# Mutating a helical minibinder against a bacterial DUF1801 protein

The target is a bacterial protein containing a DUF1801 domain. Its binding site spans strands, loops and helices, with exposed hydrophobic side chains interspersed among polar and charged ones.

Target sequence: MASSKASTVAAYLDELPPDRRKAISSVRSLVRKHIPKGYSEGMGWGMITWHIPLSDYPDTYNGQPLCYVALAAQKNYCSLYLMGVYGDPAREKVLKDGFTNAGKKLDMGKSCVHFKSADDLPLDVIGDVIAGMPPEKLIAAIERAHGKKRSARKRVS

Starting binder sequence: MTKLERKKELLVLKKILMDEMNKIMKEAKKKDKNVSQEYFEKYFDLMYEYFKLLSKIEKIEEEEQ

Backbone model:
Amino acid sequence: MASSKASTVAAYLDELPPDRRKAISSVRSLVRKHIPKGYSEGMGWGMITWHIPLSDYPDTYNGQPLCYVALAAQKNYCSLYLMGVYGDPAREKVLKDGFTNAGKKLDMGKSCVHFKSADDLPLDVIGDVIAGMPPEKLIAAIERAHGKKRSARKRVS
Amino acid sequence: MTKLERKKELLVLKKILMDEMNKIMKEAKKKDKNVSQEYFEKYFDLMYEYFKLLSKIEKIEEEEQ
């Protein structure tokens, strides 16, 4: 699948057919509304990404900014990546229950939620998931995953 | 299988997944700014499995008193 070479989110959105643009723009607005301070929006990997800038956290295990949320139009659906649920059964349950309680079907690849329009998603629950991991929590999870020195843990939300 | 044997298996899988993610990133860096979305998808699928695996290991470690 060919990926976008757009360097700005505006240019990326301009590339999309109207229905994809509407779906992506709606979810982008949701992310921007709920994302904690310290994440930057940009283009990476042909996707809209929200990440911790290298200037704020340069010692990443792969030399790339830590990505928290990513969003893209695909051939047959749109993809929303929510790092905040990875390896966290309680938060995965919150997401799954959000779809069930809203009467909506969870269509998920291995690592991302699939959707065709914002109406497919329980937006309030997704917003809550996005709001729940400030940058320091993401950094702590990544450092724990790579066996770095254990840091003081923040209060659970 | 004993908890110790299971933990050893999971630690082997952890190394395999980390090596695969590093390989993906090395290939992505060779492509410079032409990194395709396919690399991102593969990398994040591996990352998802890696965190699931870590959660399993941590559960075993909590049970080892």

The 65-residue binder makes most of its contacts through its second helix, which runs from target Trp45 and Met47, past Tyr81, Met83 and Tyr86, to the helix bearing Ala145. All structures and binding effects described here are computed, not measured at the bench. Each mutant is made from the best design so far and compared with it, and all mutations are in the binder.

## p.Ser36Leu, p.Gln37Val and p.Met47Phe

This mutant is predicted to destabilize the complex severely. Binder Ser36 only grazes the target, but Gln37 hydrogen-bonds to target Gln74, which a valine side chain cannot do. Binder Met47 lies against target Met83 and Tyr86, where a rigid ring may fit poorly. No reliable bound structure emerges, so these explanations remain conjecture.

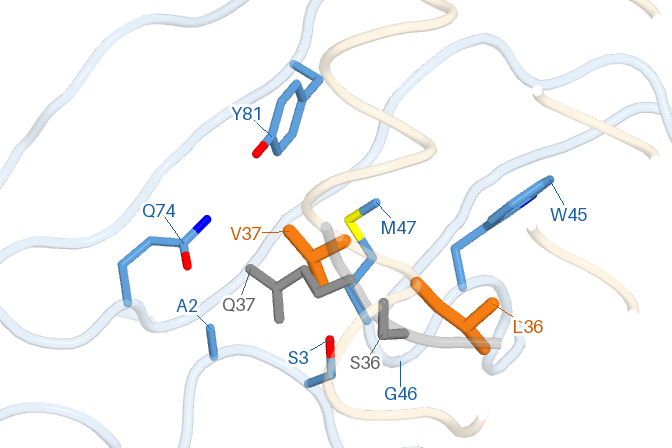
The p.Gln37Val and p.Ser36Leu sites near target Trp45, Met47 and Gln74, with old side chains gray, new ones orange and target residues blue. Dashes in these pictures mark polar contacts in a single prediction; the discussion ignores those that don't recur across predictions.

## p.Val35Ile and p.Tyr43Leu

Together these mutations are predicted to destabilize the complex. Binder Ile35 rests on target Trp45, as valine does. Binder Leu43 also meets Trp45 but gives up the tyrosine's hydrogen bond to target Asn62, a plausible cost of removing the hydroxyl group.

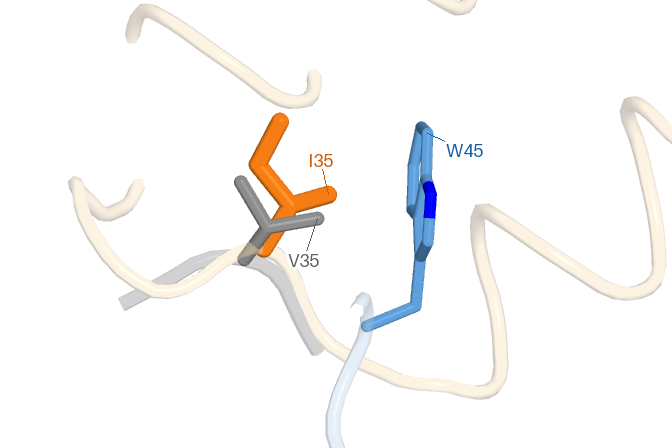
The p.Val35Ile mutation beside target Trp45.

## p.Gln37Tyr and p.Tyr48Asn

The predicted effect is destabilizing. Binder Tyr37 touches more of the target, including Ala2, Ser3 and Ala72, but loses the hydrogen bond to Gln74. Binder Asn48 bonds to target Ser111 and the Gly84 backbone while surrendering the tyrosine's contacts with Glu92 and Lys110. The new contacts apparently fail to repay the old.

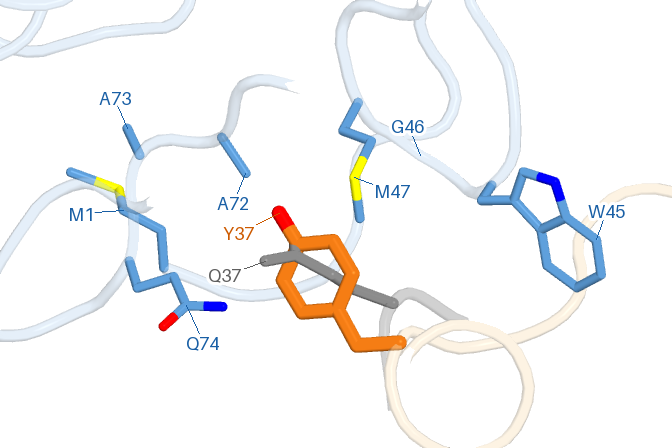
The p.Gln37Tyr mutation among target Met47, Ala72 and Gln74.

## p.Ser36Ala and p.Glu58Arg

Predicted stability is essentially unchanged. Binder Ala36 settles against target Trp45, while Arg58 replaces a salt bridge to target Arg144 with an encounter between like charges. Either that bridge contributes little, as is common at exposed edges, or the alanine compensates. The starting design is kept.

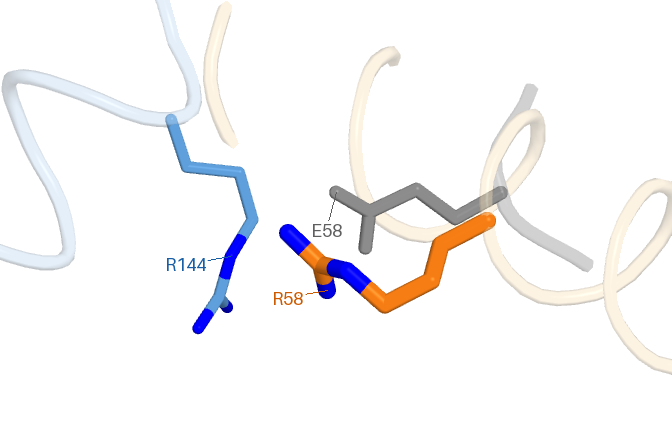
The p.Glu58Arg mutation beside target Arg144.

## p.Met25Phe and p.Glu49Gln

This pair is predicted to destabilize the complex. Flexible binder Met25 fits against target Trp45, Asn62 and Gln64, where phenylalanine may be too rigid. Binder Gln49 removes a negative charge beside target Lys110. The mutant's placement is too uncertain to test either idea.

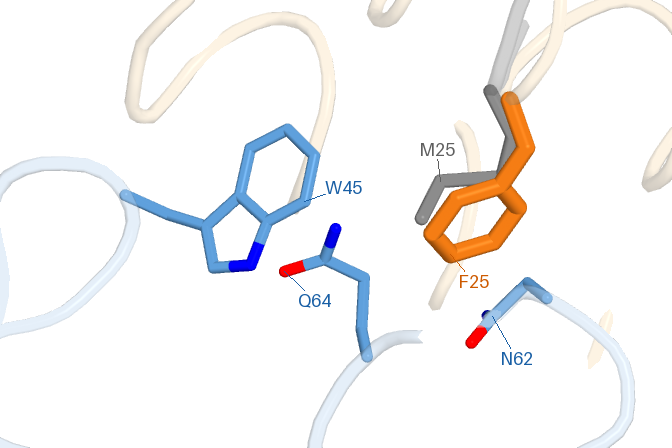
The p.Met25Phe site near target Trp45, Asn62 and Gln64.

## p.Glu38Asp, p.Glu41Leu and p.Ser55Thr

These mutations are predicted to leave stability about the same, and are not retained. Neither acid at binder position 38 makes a lasting target contact. Binder Leu41 trades a hydrogen bond to target Gln74 for packing on Tyr81, and binder Thr55 bonds to the backbone of target Gly87. Gains and losses may balance.

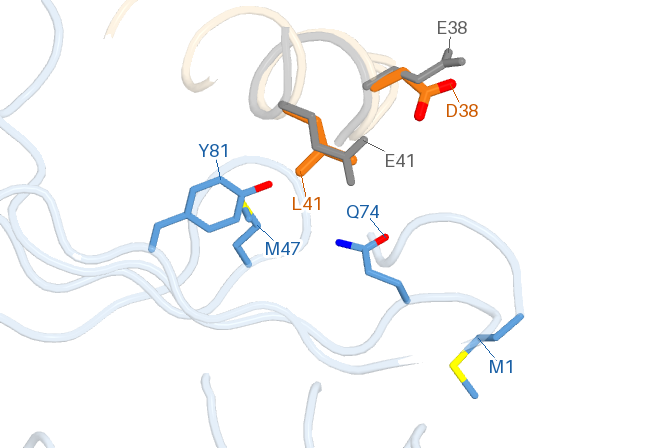
The p.Glu41Leu and p.Glu38Asp mutations, with target Met47, Gln74 and Tyr81.

## p.Met25Leu and p.Tyr43Asn

A less stable complex is predicted. Binder Leu25 contacts target Tyr61 and Asn62 but loses Trp45 and Gln64, and binder Asn43 hydrogen-bonds to target Tyr61 instead of Asn62. Both replacements are shorter and may span this region less well. Further away, binder Tyr48 loses its bond to target Glu92.

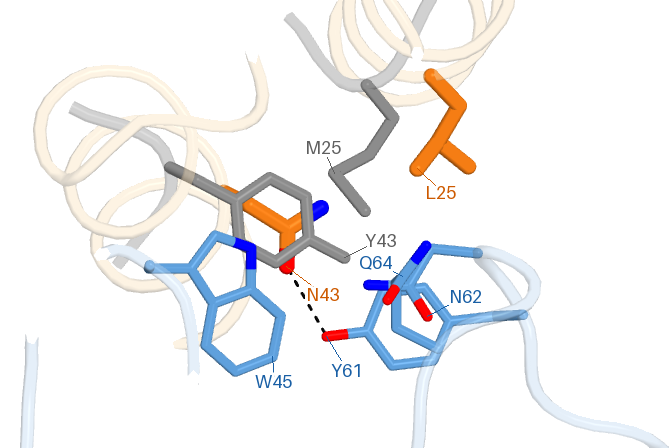
The p.Met25Leu and p.Tyr43Asn mutations near target Trp45, Tyr61, Asn62 and Gln64.

## p.Met18Phe and p.Asn22Met

This pair is predicted to stabilize the complex. Binder Phe18 keeps the methionine's contact with target His146 and adds Tyr61. Binder Asn22 has no persistent partner, whereas Met22 lies against target Tyr61 and Asn62. Covering the tyrosine ring with nonpolar side chains from the first helix probably explains the gain, though neither mutation is tested alone. Both are carried forward.

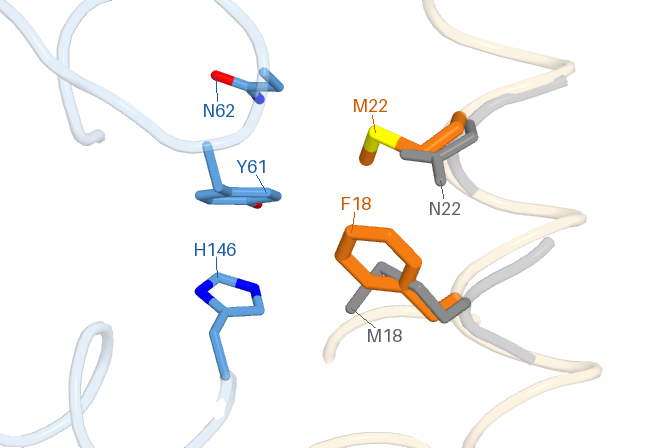
The p.Met18Phe and p.Asn22Met mutations with target Tyr61, Asn62 and His146.

## p.Ser55Glu

No appreciable change in stability is predicted. The longer side chain at binder position 55 touches target Pro89 instead of Gly87 and finds no charged partner. The position appears tolerant, and serine stays.

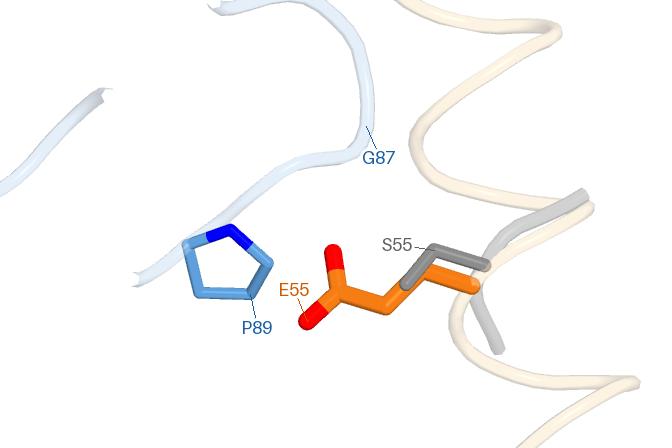
The p.Ser55Glu mutation near target Gly87 and Pro89.

## p.Met25Arg, p.Phe40Met and p.Phe44Gln

The combination is predicted to destabilize the complex. Binder Arg25 bonds to the backbone of target Tyr61 and Gln64 but leaves Trp45. Binder Met40 keeps target Trp45 and Met47 while losing Tyr81. Binder Gln44 still meets target Tyr81 and Met83 and adds a bond to Tyr86. The new hydrogen bonds may not cover the cost of putting polar groups on a hydrophobic surface.

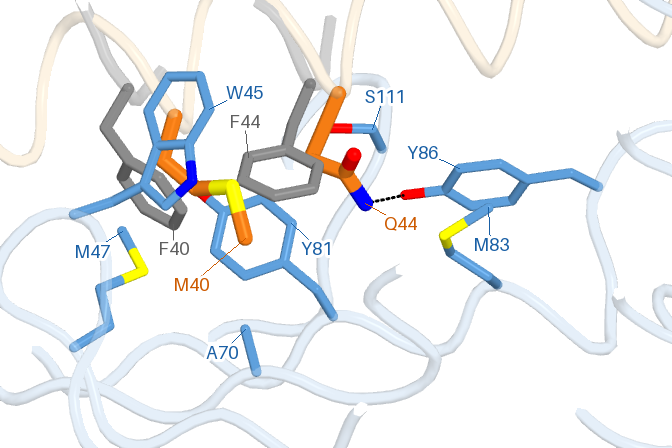
The p.Phe40Met and p.Phe44Gln mutations with target Trp45, Met47, Tyr81, Met83 and Tyr86.

## p.Glu49Asp and p.Phe51Trp

The prediction here is neutral, and neither mutation is kept. Binder Asp49 preserves the salt bridge to target Lys110. Binder Trp51 retains the phenylalanine's contacts with target Tyr86, Ala141, Ile142 and Ala145, reaches Met83 and hydrogen-bonds to His146. The larger ring fits, but the loss of backbone bonds made by binder Lys14 and Lys29 may offset any benefit.

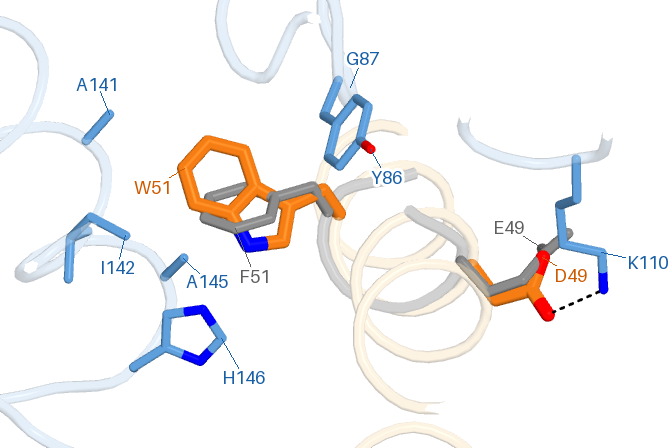
The p.Phe51Trp and p.Glu49Asp mutations with target Tyr86, Lys110, Ile142, Ala145 and His146.

## p.Tyr48Met

On its own, this mutation is predicted to destabilize the complex greatly. Binder Tyr48 lies against target Tyr86, Lys110 and Ser111 and hydrogen-bonds to Glu92. Methionine offers neither a ring nor a hydrogen-bond donor, and the mutant yields no dependable binding arrangement. The tyrosine's combination of shape and polarity appears important.

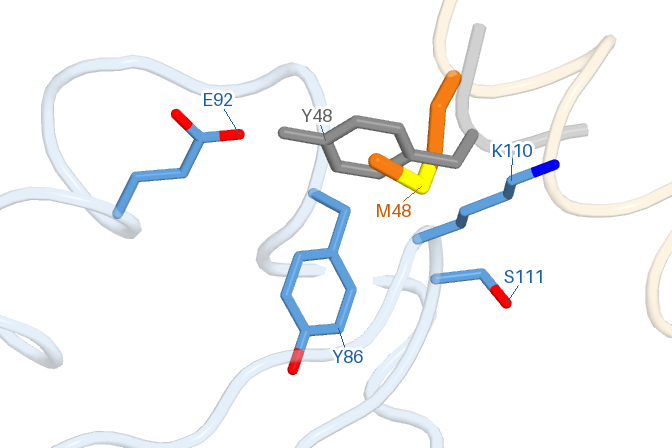
The p.Tyr48Met site among target Tyr86, Glu92, Lys110 and Ser111.

## p.Glu41Asn, p.Tyr50Phe and p.Phe51Asn

A large loss of stability is predicted. Binder Asn41 gains a hydrogen bond to target Tyr81, but binder Phe50 loses the tyrosine's bond to the target Ala145 backbone and its contact with His146. Binder Asn51 touches only target Gly87, abandoning Tyr86, Ala141, Ile142 and Ala145. Vacating this hydrophobic patch is a likely cause, although the mutations are not separated.

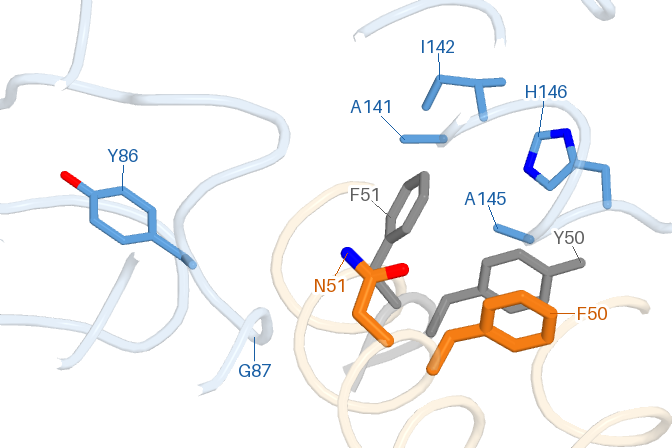
The p.Phe51Asn and p.Tyr50Phe mutations near target Tyr86, Gly87, Ile142, Ala145 and His146.

## p.Phe44Leu

This single mutation is predicted to stabilize the complex and is carried forward. Binder Leu44 contacts target Tyr81 and Met83, just as phenylalanine does, so the local contacts do not explain the gain. Elsewhere, binder Asn34 forms hydrogen bonds with target Ser3 and Lys5. A smaller side chain that remains nonpolar, unlike the earlier glutamine, may let the helix seat better.

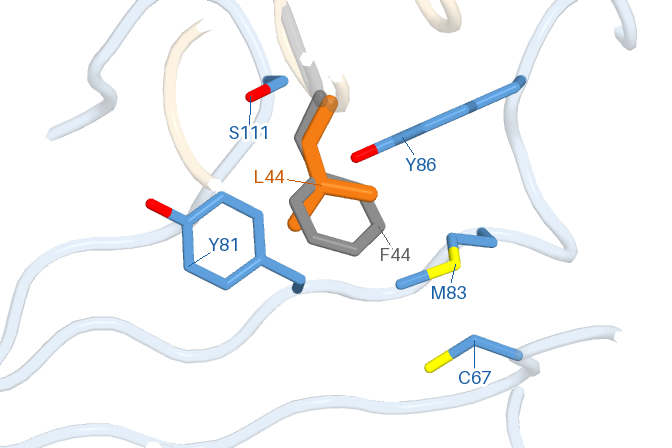
The p.Phe44Leu mutation with target Cys67, Tyr81, Met83 and Tyr86.

## p.Lys14Arg and p.Tyr39Leu

These changes are predicted to destabilize the complex. Binder Lys14 hydrogen-bonds to the backbone of target Ala145, whereas arginine, despite its matching charge, finds no stable partner. Binder position 39 stays clear of the target with either side chain, so any effect there is probably indirect. Binder Asn34 also loses its newly formed bonds.

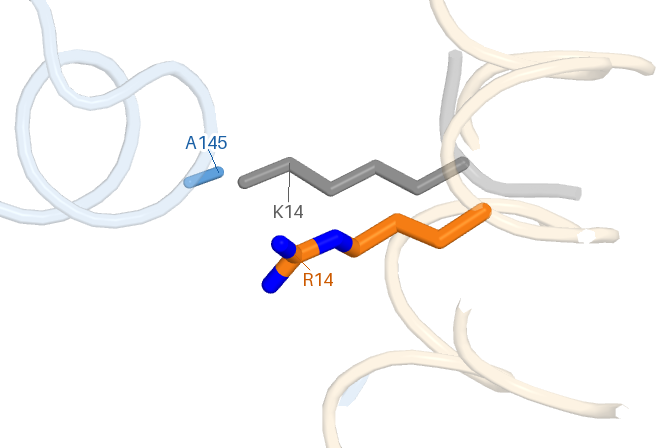
The p.Lys14Arg mutation near target Ala145.

## p.Asn34Ser, p.Tyr48His and p.Leu54Tyr

Stability is predicted to remain much the same, so the best design so far stands. Binder Ser34 keeps the backbone bonding to target Ser3 but loses Lys5, and binder Tyr54 adds target Arg144 to the leucine's contact with Ala145. Binder His48 loses the bond to target Glu92, yet stays on Tyr86 and bonds to the Lys110 backbone. A polar ring may preserve what methionine and asparagine cannot, though the accompanying mutations could mask a cost.

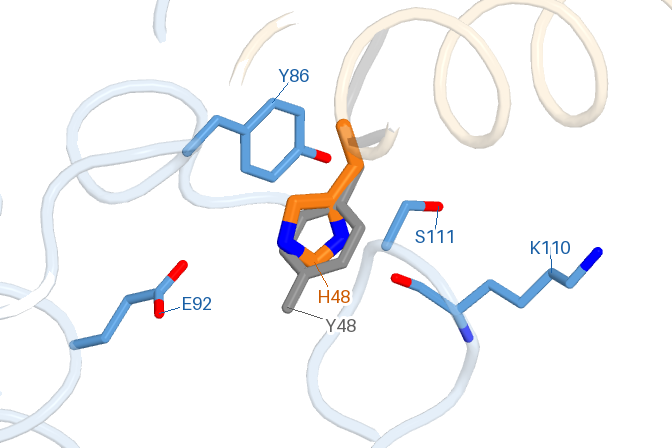
The p.Tyr48His mutation among target Tyr86, Glu92, Lys110 and Ser111.

## p.Lys33Gly, p.Glu41Lys and p.Leu54Val

This mutant is predicted to stabilize the complex, and all three mutations are carried forward. Binder Gly33, in the connecting loop, only brushes the target's N-terminal segment. Binder Lys41 contacts target Met47 and bonds to Gln74, as glutamate does, and binder Val54 stays on target Ala145. Binder Gln37 gains a bond to the target Gly46 backbone, while bonds to target Ser3 and Lys5 are lost. These contacts do not reveal the source of the gain.

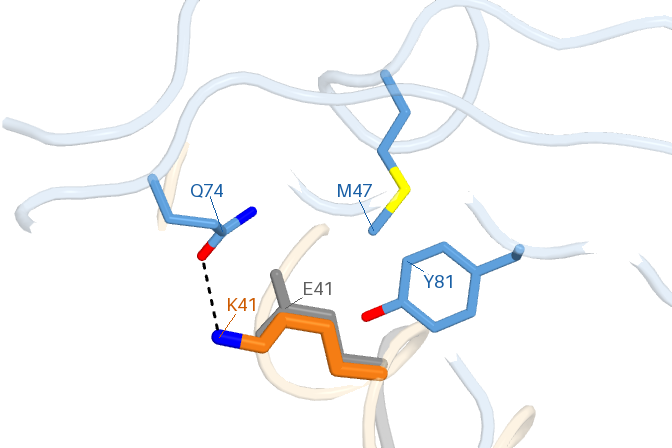
The p.Glu41Lys mutation with target Met47, Gln74 and Tyr81.

## p.Gly33Trp

The predicted effect is negligible, and glycine stays. Binder Trp33 reaches target Gln64, but binder Met25 loses its own contact with that residue. One contact seems to replace another, and the loop tolerates very different sizes here.

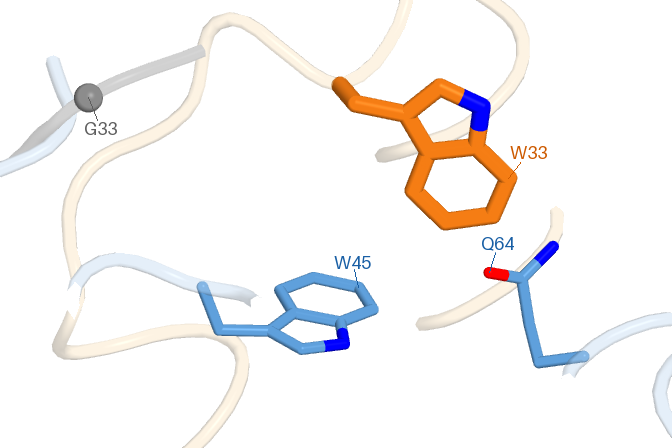
The p.Gly33Trp mutation near target Trp45 and Gln64, with the old binder superimposed on the new pose.

## p.Gly33Ala, p.Phe40Asn and p.Glu49Pro

This combination is predicted to destabilize the complex severely, with no credible bound structure. Alanine at binder position 33 is an unlikely cause, since tryptophan is tolerated. Binder Asn40 removes the ring that covers target Trp45 and Met47. Binder Pro49 removes an acid beside target Lys110 and puts a helix breaker in the main binding helix. Either could account for the loss.

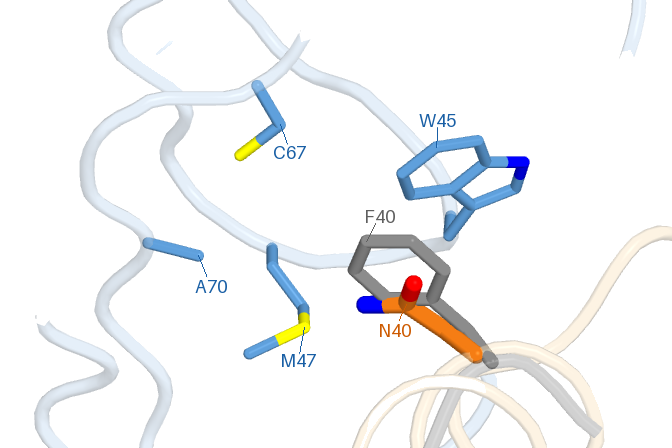
The p.Phe40Asn site near target Trp45, Met47, Cys67 and Ala70.

## The resulting design and the target's preferences

The best design overall carries p.Met18Phe, p.Asn22Met, p.Lys33Gly, p.Glu41Lys, p.Phe44Leu and p.Leu54Val. It is predicted to form a far more stable complex than the starting binder, with a confidently modelled interface.

Final binder sequence: MTKLERKKELLVLKKILFDEMMKIMKEAKKKDGNVSQEYFKKYLDLMYEYFKLVSKIEKIEEEEQ

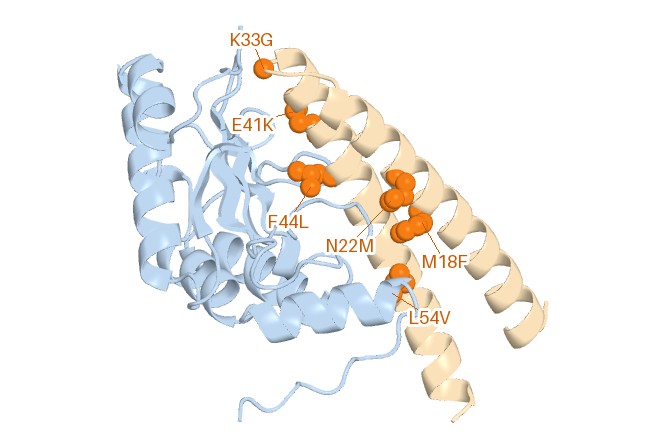
The whole final complex, with the target pale blue, the binder pale orange and side chains that differ from the start as orange spheres.

The predictions favor a hydrophobic stripe along the binder's second helix: Phe40 on target Trp45 and Met47, Leu44 on target Tyr81 and Met83, and a large aromatic residue at binder position 51 against target Tyr86, Ile142 and Ala145. Binder position 48 suits a ring that can hydrogen-bond, such as tyrosine reaching target Glu92. The evidence is most direct at positions 44 and 48, where single mutations change the outcome.

On the binder's first helix, the predictions favor Phe18 and Met22 together over target Tyr61, with flexible Met25 beside target Trp45. Around this core they favor keeping binder Gln37 for target Gln74, binder Tyr43 for target Tyr61 and Asn62, binder Lys14 and Tyr50 for the target Ala145 backbone, and an acid at binder position 49 near target Lys110, although these preferences rest on combined mutations. Binder positions 33, 54, 55 and 58 appear more permissive.

The changes to avoid, by the same predictions, are polar replacements at binder positions 40, 44 and 51, loss of the ring at 48, and proline within the binding helix. Extra hydrogen bonds or bulk are no guarantee of improvement, and the predictions favor a well-fitting hydrophobic core over either.